# Fitting a minibinder around an exposed tryptophan

An exposed tryptophan among polar and positively charged side chains poses a mixed chemical problem: a binder has to cover a broad, oily ring while offering its neighbours a substitute for the water they lose. That was the site here, on the DNA repair protein methylated-DNA--[protein]-cysteine S-methyltransferase. All structures and binding effects described below were computed, not measured.

Target sequence: MPTEFTKKVLMLIKNIPKGKVSTYGRIAKLAGNPKAARQVSWILHSSSKKYNLPWHRVINSRGEISIKSVESKELQKRLLENEMIEINSEFKIDLNKYHWDLQSIEEINTNKKGR

Starting minibinder, 63 residues: MEMFLKFARKYLKNLDLDDDIISRGLEVYENLVNGKEYSEEQLEEIFIEAMYKVFVEFDAEEQ

Folding the sequences together gives this model.
Amino acid sequence: MPTEFTKKVLMLIKNIPKGKVSTYGRIAKLAGNPKAARQVSWILHSSSKKYNLPWHRVINSRGEISIKSVESKELQKRLLENEMIEINSEFKIDLNKYHWDLQSIEEINTNKKGR
Amino acid sequence: MEMFLKFARKYLKNLDLDDDIISRGLEVYENLVNGKEYSEEQLEEIFIEAMYKVFVEFDAEEQ
């Protein structure tokens, strides 16, 4: 069974809005362990297919697509561009423009339509 | 070993991991398997758990 940290990471990633991104470190912080960015990356890479995660919406803190292979970088870029996110030829995204502005994990349950 | 490498190619190819992380992953994986017989599905779950434990260790060392 997944740990409480893992459950929080999965919930955060699932709820990144279309047209927004988050980072491995930000997700780690929101899930309760700001030092656990590598654990977040591993949860994402090991579990994305199982949980149908929007893995393309997670990038590094420099605003970069960090997946190693060129084929995977191009796929992630195309998926983000389909959501109207601007990405330059160096696979960089303006975090100030596209960053998901969630202050705490508890806000997910209060982000309902009509409020 | 051979199943470990199969899973490493499947899950780690897009990660830029140092050799010491991969070596530690194999070490933890073999300890969890402990010479017992498991199905391929069970070995895959053991691999995922092993790498998680390794990343917990390395994240803790960032202090």

In the starting model, the binder's first and third helices and a loop surrounded the target's Trp42. The third helix also ran past the target's Arg38 and Gln39, while the end of the first met the target loop around Lys68. Each candidate was made by mutating the best binder so far, called the reference, and was compared with it.

1. When leucine 15 to asparagine was introduced, the predicted complex was weaker. The binder's Leu15, in the loop after the first helix, had rested against the target's Trp42 and His45. The mutant could not be placed reliably, but a polar amide was probably a poor replacement for hydrocarbon beside those rings.

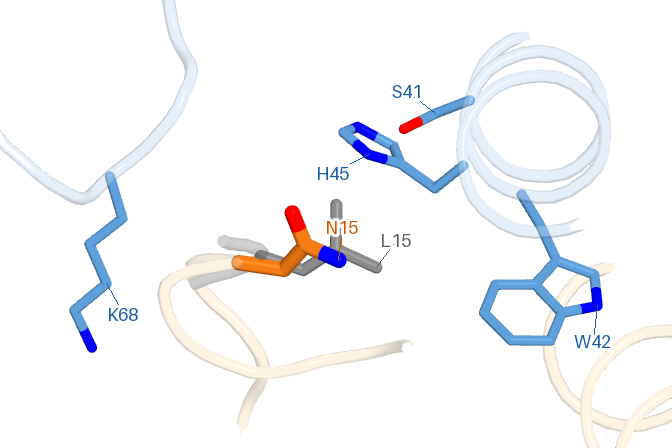
Leucine 15 (gray) to asparagine (orange), overlaid on the reference pose, with the target's Ser41, Trp42, His45 and Lys68 in blue. Here and below, any dashes link polar atoms that lie close in one sampled model; the discussion ignores those that don't recur across predictions.

2. Applied together, valine 56 to leucine and glutamate 62 to glutamine were predicted to disfavor binding. On the binder's third helix, Val56 had touched target Gln39, and Glu62 had formed a salt bridge with target Arg38. No dependable pose emerged, so added bulk, lost charge or both could have been responsible.

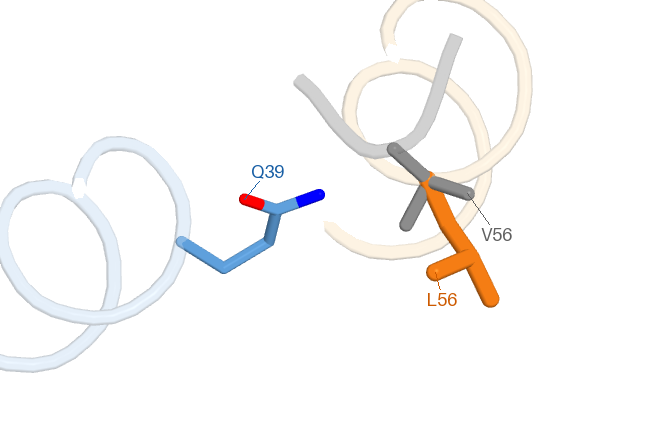
Valine 56 to leucine, beside the target's Gln39.

3. With tyrosine 11 to serine and phenylalanine 47 to leucine, computed binding strength seemed lower than for the reference. Both binder rings had leaned on target Trp42, and the tyrosine also reached target Ser46. The new arrangement was uncertain, though smaller side chains plausibly left the tryptophan less well covered.

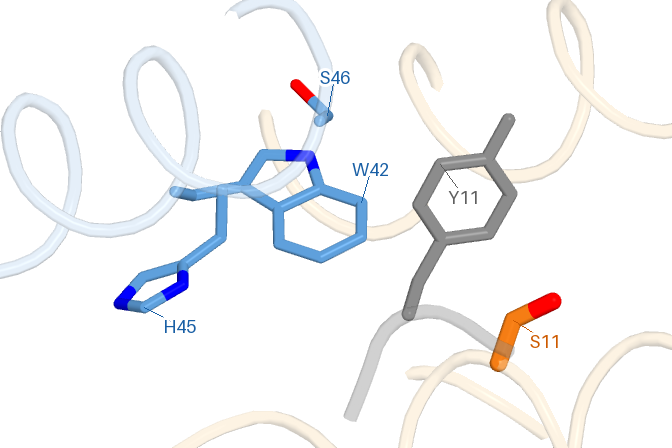
Tyrosine 11 to serine, overlaid on the reference pose near the target's Trp42, His45 and Ser46.

4. Changing asparagine 14 to alanine may have made the binder less potent, according to the prediction. At the end of the first helix, Asn14 had contacted target Ile67 and hydrogen-bonded with the target's Lys68 backbone, Ser69 and Ser72. Alanine gave no clear pose; its methyl group would offer little packing and no side-chain hydrogen bonds.

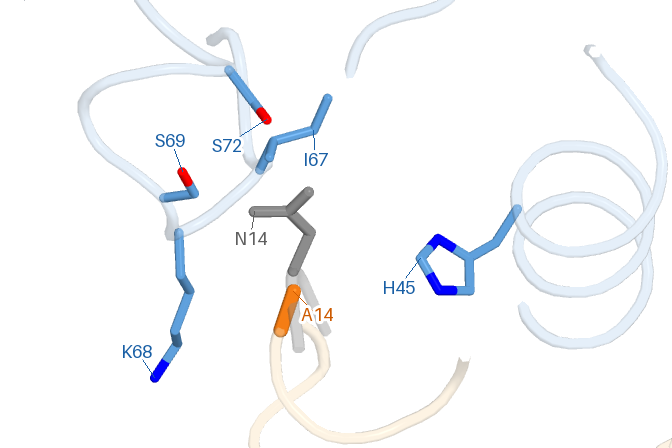
Asparagine 14 to alanine, with the target's Ile67, Lys68, Ser69 and Ser72.

5. The prediction for aspartate 59 to arginine: probably a worse binder. From the third helix, Asp59 had hydrogen-bonded to target Gln39 and nestled against the target's Lys35, Ala36 and Arg38. The mutant's placement was unresolved, but a long, positive side chain was likely unwelcome among those positive neighbours.

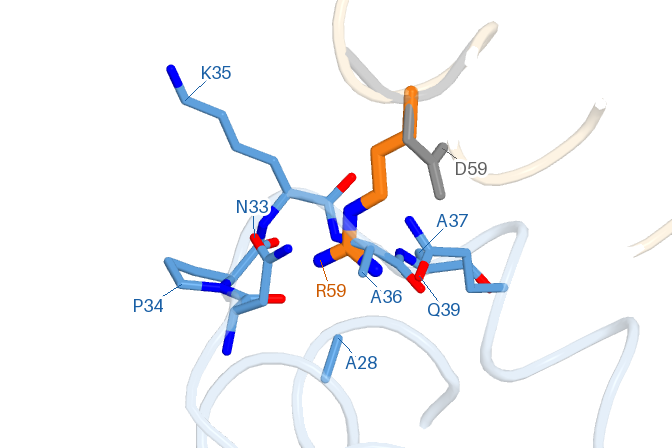
Aspartate 59 to arginine, overlaid on the reference pose near the target's Lys35, Ala36 and Gln39.

6. When asparagine 14 to leucine was introduced, the modelled complex was tighter. Leucine gave up the asparagine's hydrogen bonds and lay against target His45 as well as Ile67, suggesting that this patch suited a sizeable nonpolar group. Elsewhere, binder Lys13 gained a backbone hydrogen bond with target Ser69, and binder Leu12 left target Trp42. The binder's Asp59 traded packing against the target's Lys35 and Arg38 for a salt bridge to that arginine. This candidate became the reference.

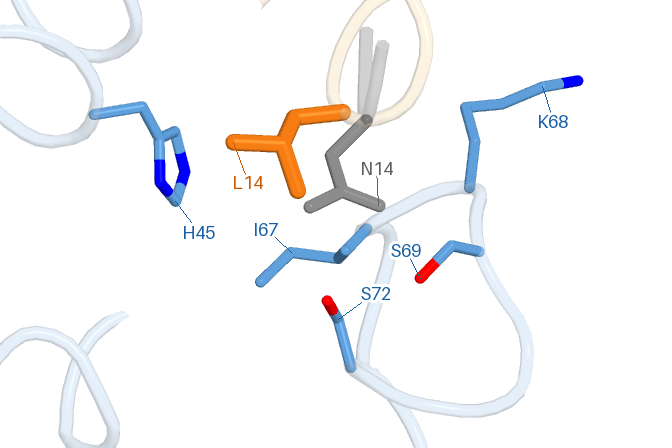
Asparagine 14 to leucine, with the target's His45, Ile67, Ser69 and Ser72.

7. Applied to the new reference, tyrosine 11 to phenylalanine and lysine 13 to glycine strongly disfavored predicted binding. Binder Tyr11 had contacted the target's Trp42 and Ser46, and the backbone of binder Lys13 had bonded to target Ser69. Without a trustworthy pose, both the missing hydroxyl and glycine's tendency to loosen helices remained possible causes.

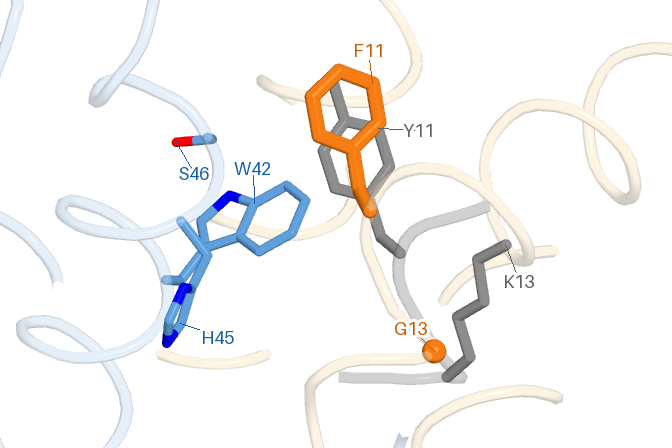
Tyrosine 11 to phenylalanine and lysine 13 to glycine, with the target's Trp42, His45 and Ser46.

8. For leucine 14 to proline with aspartate 59 to glutamate, modelled binding strength seemed far below the reference's. The leucine had covered the target's His45 and Ile67, while the aspartate held its Arg38 and Gln39. The new contacts could not be established. Proline may have distorted the helix end, and the longer acid may have overshot its partners.

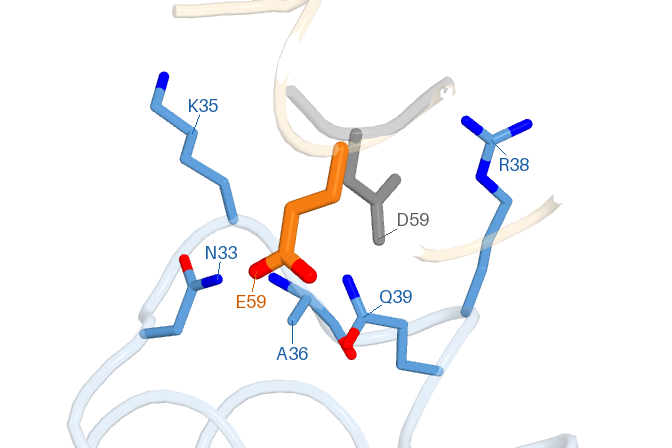
Aspartate 59 to glutamate, overlaid on the reference pose near the target's Lys35, Arg38 and Gln39.

9. Tyrosine 11 to phenylalanine, this time with isoleucine 21 to tryptophan, was expected to render the binder much less potent. On the binder's second helix, Ile21 had only grazed target Arg38, and a bulky replacement might have disturbed the fold. No convincing pose was found. Another large drop cast suspicion on removing the tyrosine's hydroxyl near the target's Trp42 and Ser46, although neither candidate isolated that change.

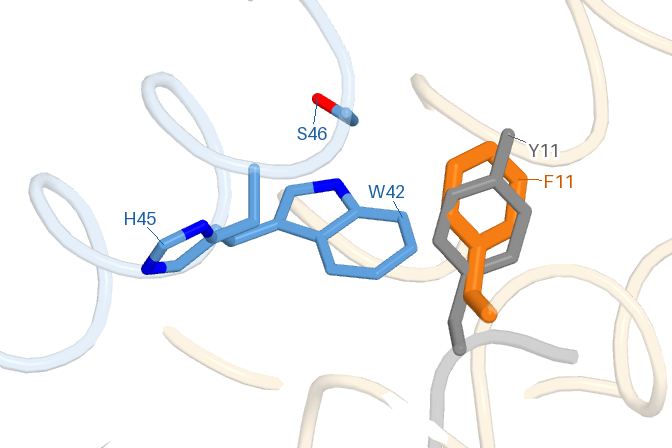
Tyrosine 11 to phenylalanine, beside the target's Trp42, His45 and Ser46.

10. The computed verdict on glutamate 62 to glutamine alone: probably a neutral change. In this reference, binder Glu62 lay against target Lys35, which glutamine merely brushed. Binder Asp59 also lost its salt bridge with target Arg38. The charge at position 62 appeared dispensable in this setting, and the reference stayed unchanged.

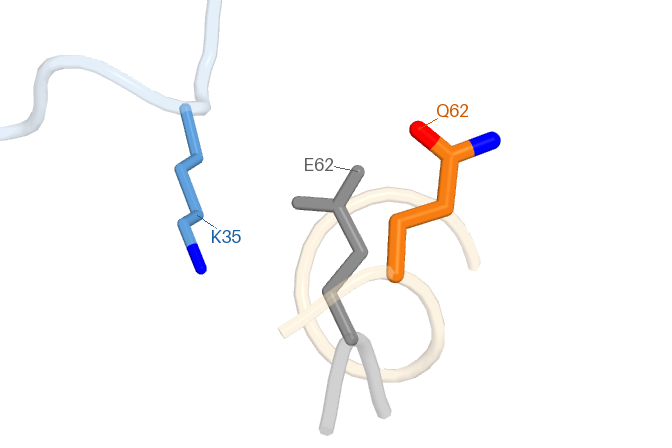
Glutamate 62 to glutamine, beside the target's Lys35.

11. When aspartate 16 to leucine and glutamate 62 to lysine were introduced, the predicted complex was much weaker. Asp16, in the binder's loop, had formed a salt bridge with target Lys68, and binder Glu62 had adjoined target Lys35. The pose was left in doubt, but removing two acids and adding a base probably clashed with this positively charged surface.

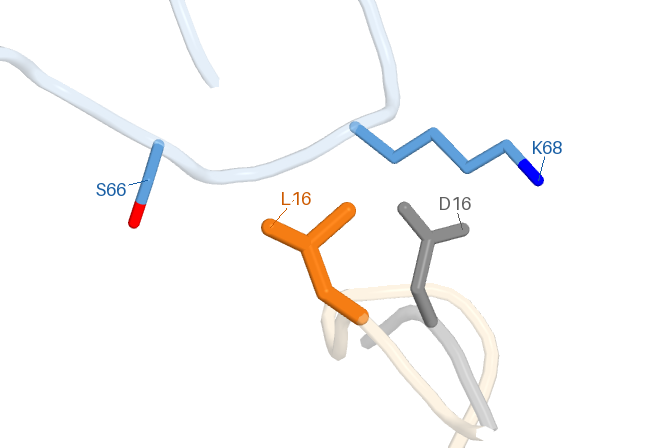
Aspartate 16 to leucine, near the target's Ser66 and Lys68.

12. Applied to the reference, leucine 12 to serine and phenylalanine 58 to valine strongly favored predicted binding. In the binder's first helix, Leu12 had no consistent target contact, and serine only skimmed target Lys68. In its third, position 58 grazed target Arg38 both before and after, while binder Asp59 regained contact with target Lys35. These small shifts did not explain so large a gain. Both mutations were carried forward, with neither credited alone.

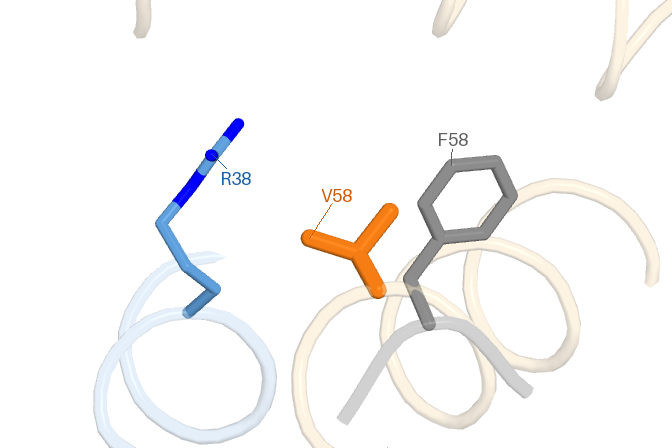
Phenylalanine 58 to valine, beside the target's Arg38.

13. For leucine 15 to phenylalanine, computed binding strength seemed far lower than for the reference. The ring kept leucine's contacts with the target's Ser41 and Trp42 and added its His45, and binder Glu45 gained a salt bridge with target Lys50. However, binder Leu14 lost target His45 and a backbone bond to target Lys68, and binder Ile48 stopped packing against the tryptophan. The rigid ring apparently crowded out its neighbours.

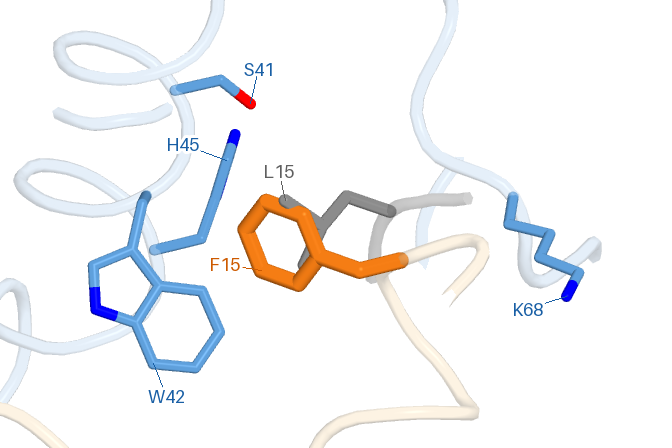
Leucine 15 to phenylalanine, with the target's Ser41, Trp42, His45 and Lys68.

14. Methionine 51 to phenylalanine with valine 56 to serine may have left the binder less potent, the modelling suggested. Binder position 51 still contacted target Trp42, but serine scarcely reached target Gln39, where valine had packed. Binder Tyr52 also lost its hydrogen bond and packing with that glutamine, and binder Asp59 left target Lys35. A looser fit around the glutamine was a plausible cause, though either mutation could have produced it.

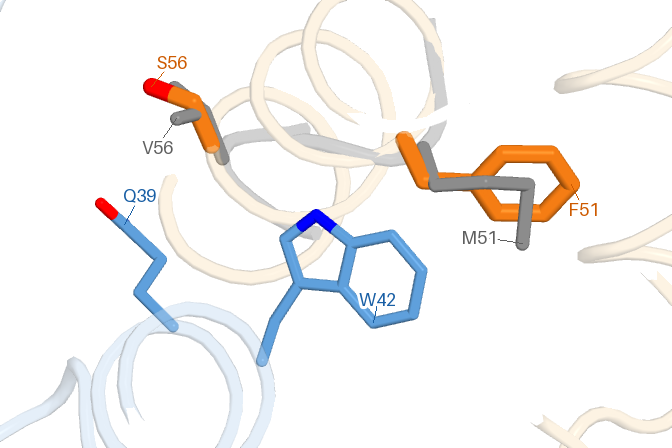
Methionine 51 to phenylalanine and valine 56 to serine, with the target's Gln39 and Trp42.

15. The prediction for leucine 14 to phenylalanine with leucine 15 to methionine: probably a better binder. Phenylalanine retained the target's His45 and Ile67, though not the backbone bond to its Lys68, and methionine retained its Ser41 and Trp42. Binder Phe55 drew away from target Gln39, and binder Asp59 from the target's Lys35 and Ala36. With no new partners to explain the gain, a flat ring beside a flexible chain perhaps simply fitted better. The pair entered the reference.

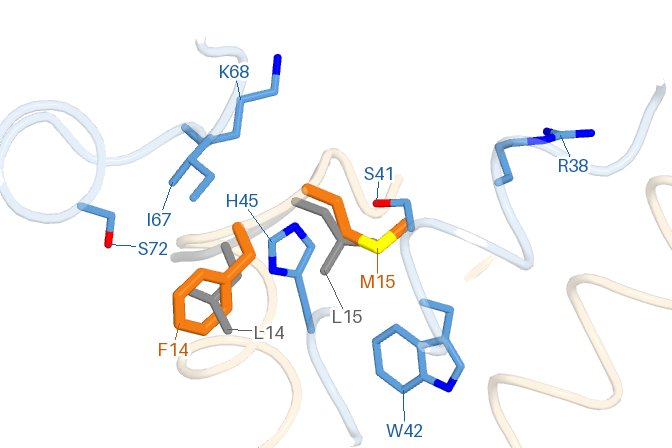
Leucine 14 to phenylalanine and leucine 15 to methionine, with the target's Ser41, Trp42, His45 and Ile67.

16. When phenylalanine 14 to tryptophan and aspartate 16 to glycine were introduced, the modelled complex was weaker. The larger ring reached the target's Trp55 and Ser72 in addition to His45 and Ile67, while glycine nearly lost the aspartate's contact with target Lys68. A floppier, less acidic loop may have outweighed the extra packing, or the ring may have been too large.

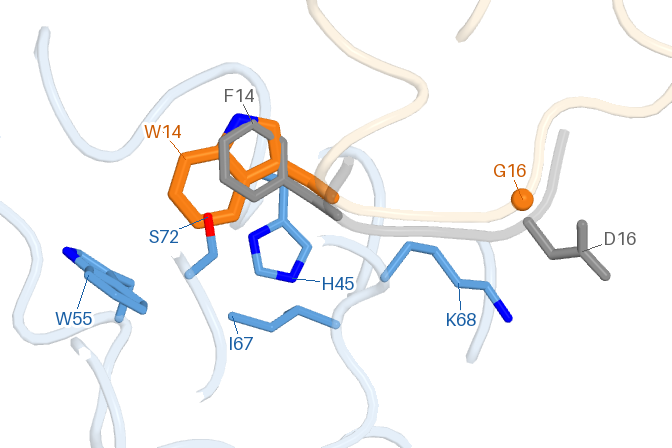
Phenylalanine 14 to tryptophan and aspartate 16 to glycine, with the target's His45, Trp55, Ile67 and Lys68.

17. Applied together, isoleucine 48 to asparagine and glutamate 62 to glutamine were computed to disfavor binding heavily. Asparagine kept isoleucine's contacts with the target's Trp42 and Ser46, but put a polar group in an oily cluster. That seemed the likelier cause, given the neutral result in candidate 10. Here, however, binder Glu62 had a salt bridge with target Arg38 to lose, so both mutations may have mattered.

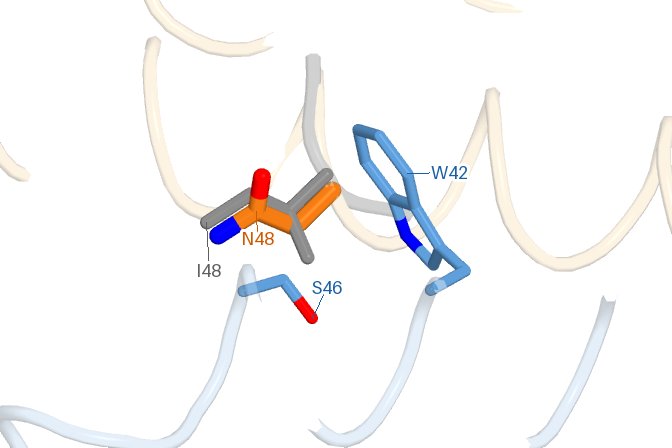
Isoleucine 48 to asparagine, beside the target's Trp42 and Ser46.

18. Serine 12 to glutamine with phenylalanine 55 to tyrosine was predicted to make the binder less potent. Position 12 stayed at the fringe of target Lys68, while tyrosine kept the target's Arg38 and Trp42 and added its Gln39. Binder Met15 reached target His45, and binder Asp59 reached target Ala36. Those gains were perhaps outweighed as binder Ile48 lost its packing against the tryptophan and binder Tyr52 its hydrogen bond to target Thr6.

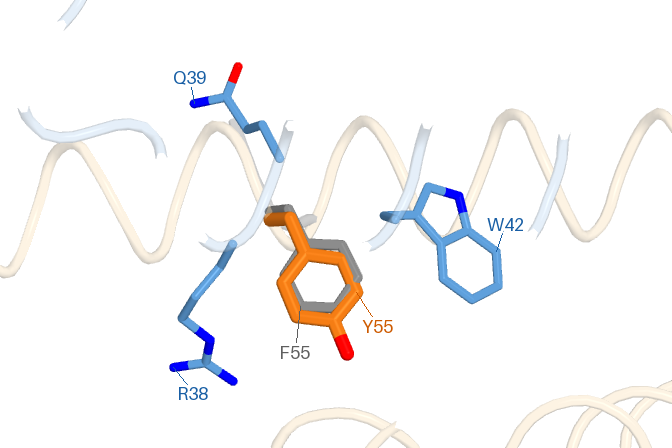
Phenylalanine 55 to tyrosine, with the target's Arg38, Gln39 and Trp42.

19. The computed verdict on valine 58 to aspartate: probably a worse binder. Valine had lightly touched target Arg38, yet the acid formed no salt bridge there, nor any lasting target contact. Binder Ile48 also stopped packing against target Trp42. Aspartate is a poor helix former, so it may have unsettled the third helix.

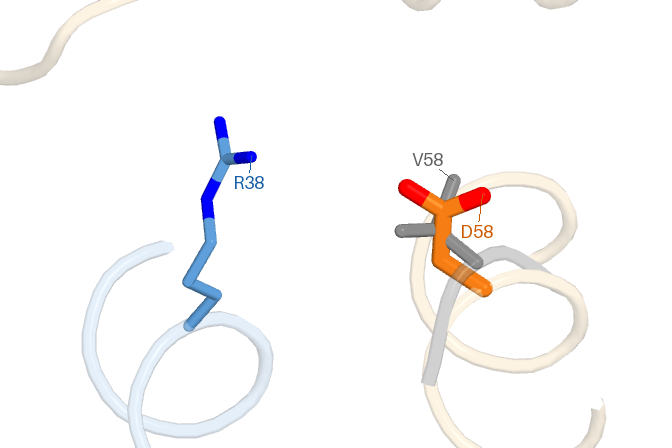
Valine 58 to aspartate, near the target's Arg38.

The best design overall was candidate 15, which had a confidently modelled interface and was predicted to bind far better than the start. Its net mutations were leucine 12 to serine, asparagine 14 to phenylalanine, leucine 15 to methionine and phenylalanine 58 to valine.

Final sequence: MEMFLKFARKYSKFMDLDDDIISRGLEVYENLVNGKEYSEEQLEEIFIEAMYKVFVEVDAEEQ

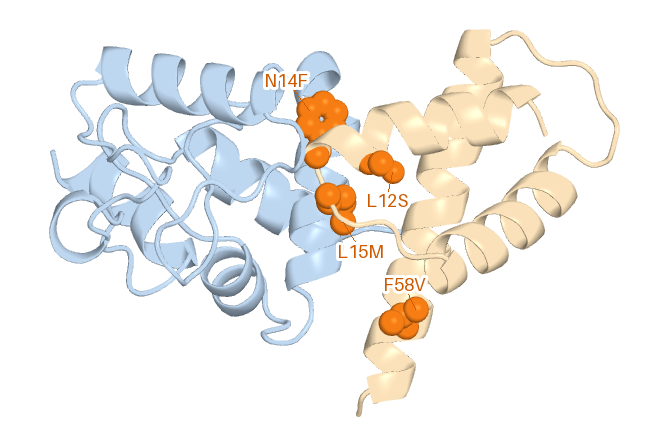
The final complex, with the target in pale blue, the binder in pale orange and side chains that differ from the start as orange spheres.

The predictions favored a largely nonpolar enclosure for target Trp42, built from the binder's Tyr11, Met15, Phe47, Ile48, Met51, Tyr52 and Phe55. Binder position 15 suited leucine or methionine, and position 14 suited leucine or phenylalanine against the target's His45 and Ile67. Serine 12 and valine 58 were favored as a pair, despite hardly touching the target.

Around that core, the favored binder met polar groups in kind. Its Tyr52 and Asp59 hydrogen-bonded to target Gln39, with its Val56 packed alongside. Its Asp59 and the more replaceable Glu62 paired with target Arg38, its Asp16 sat against target Lys68, and its Lys13 backbone bonded to the target's Lys68 and Ser69.

The predictions argued against small or polar replacements around the tryptophan, positive charge near the target's Lys35 and Arg38, phenylalanine at binder position 15 and aspartate at 58. Glycine or proline within binder positions 13 to 16, and removal of the Tyr11 hydroxyl, also fared poorly, though these were tested only alongside other mutations. A larger side chain that reached more of the target was no advantage when neighbouring contacts gave way.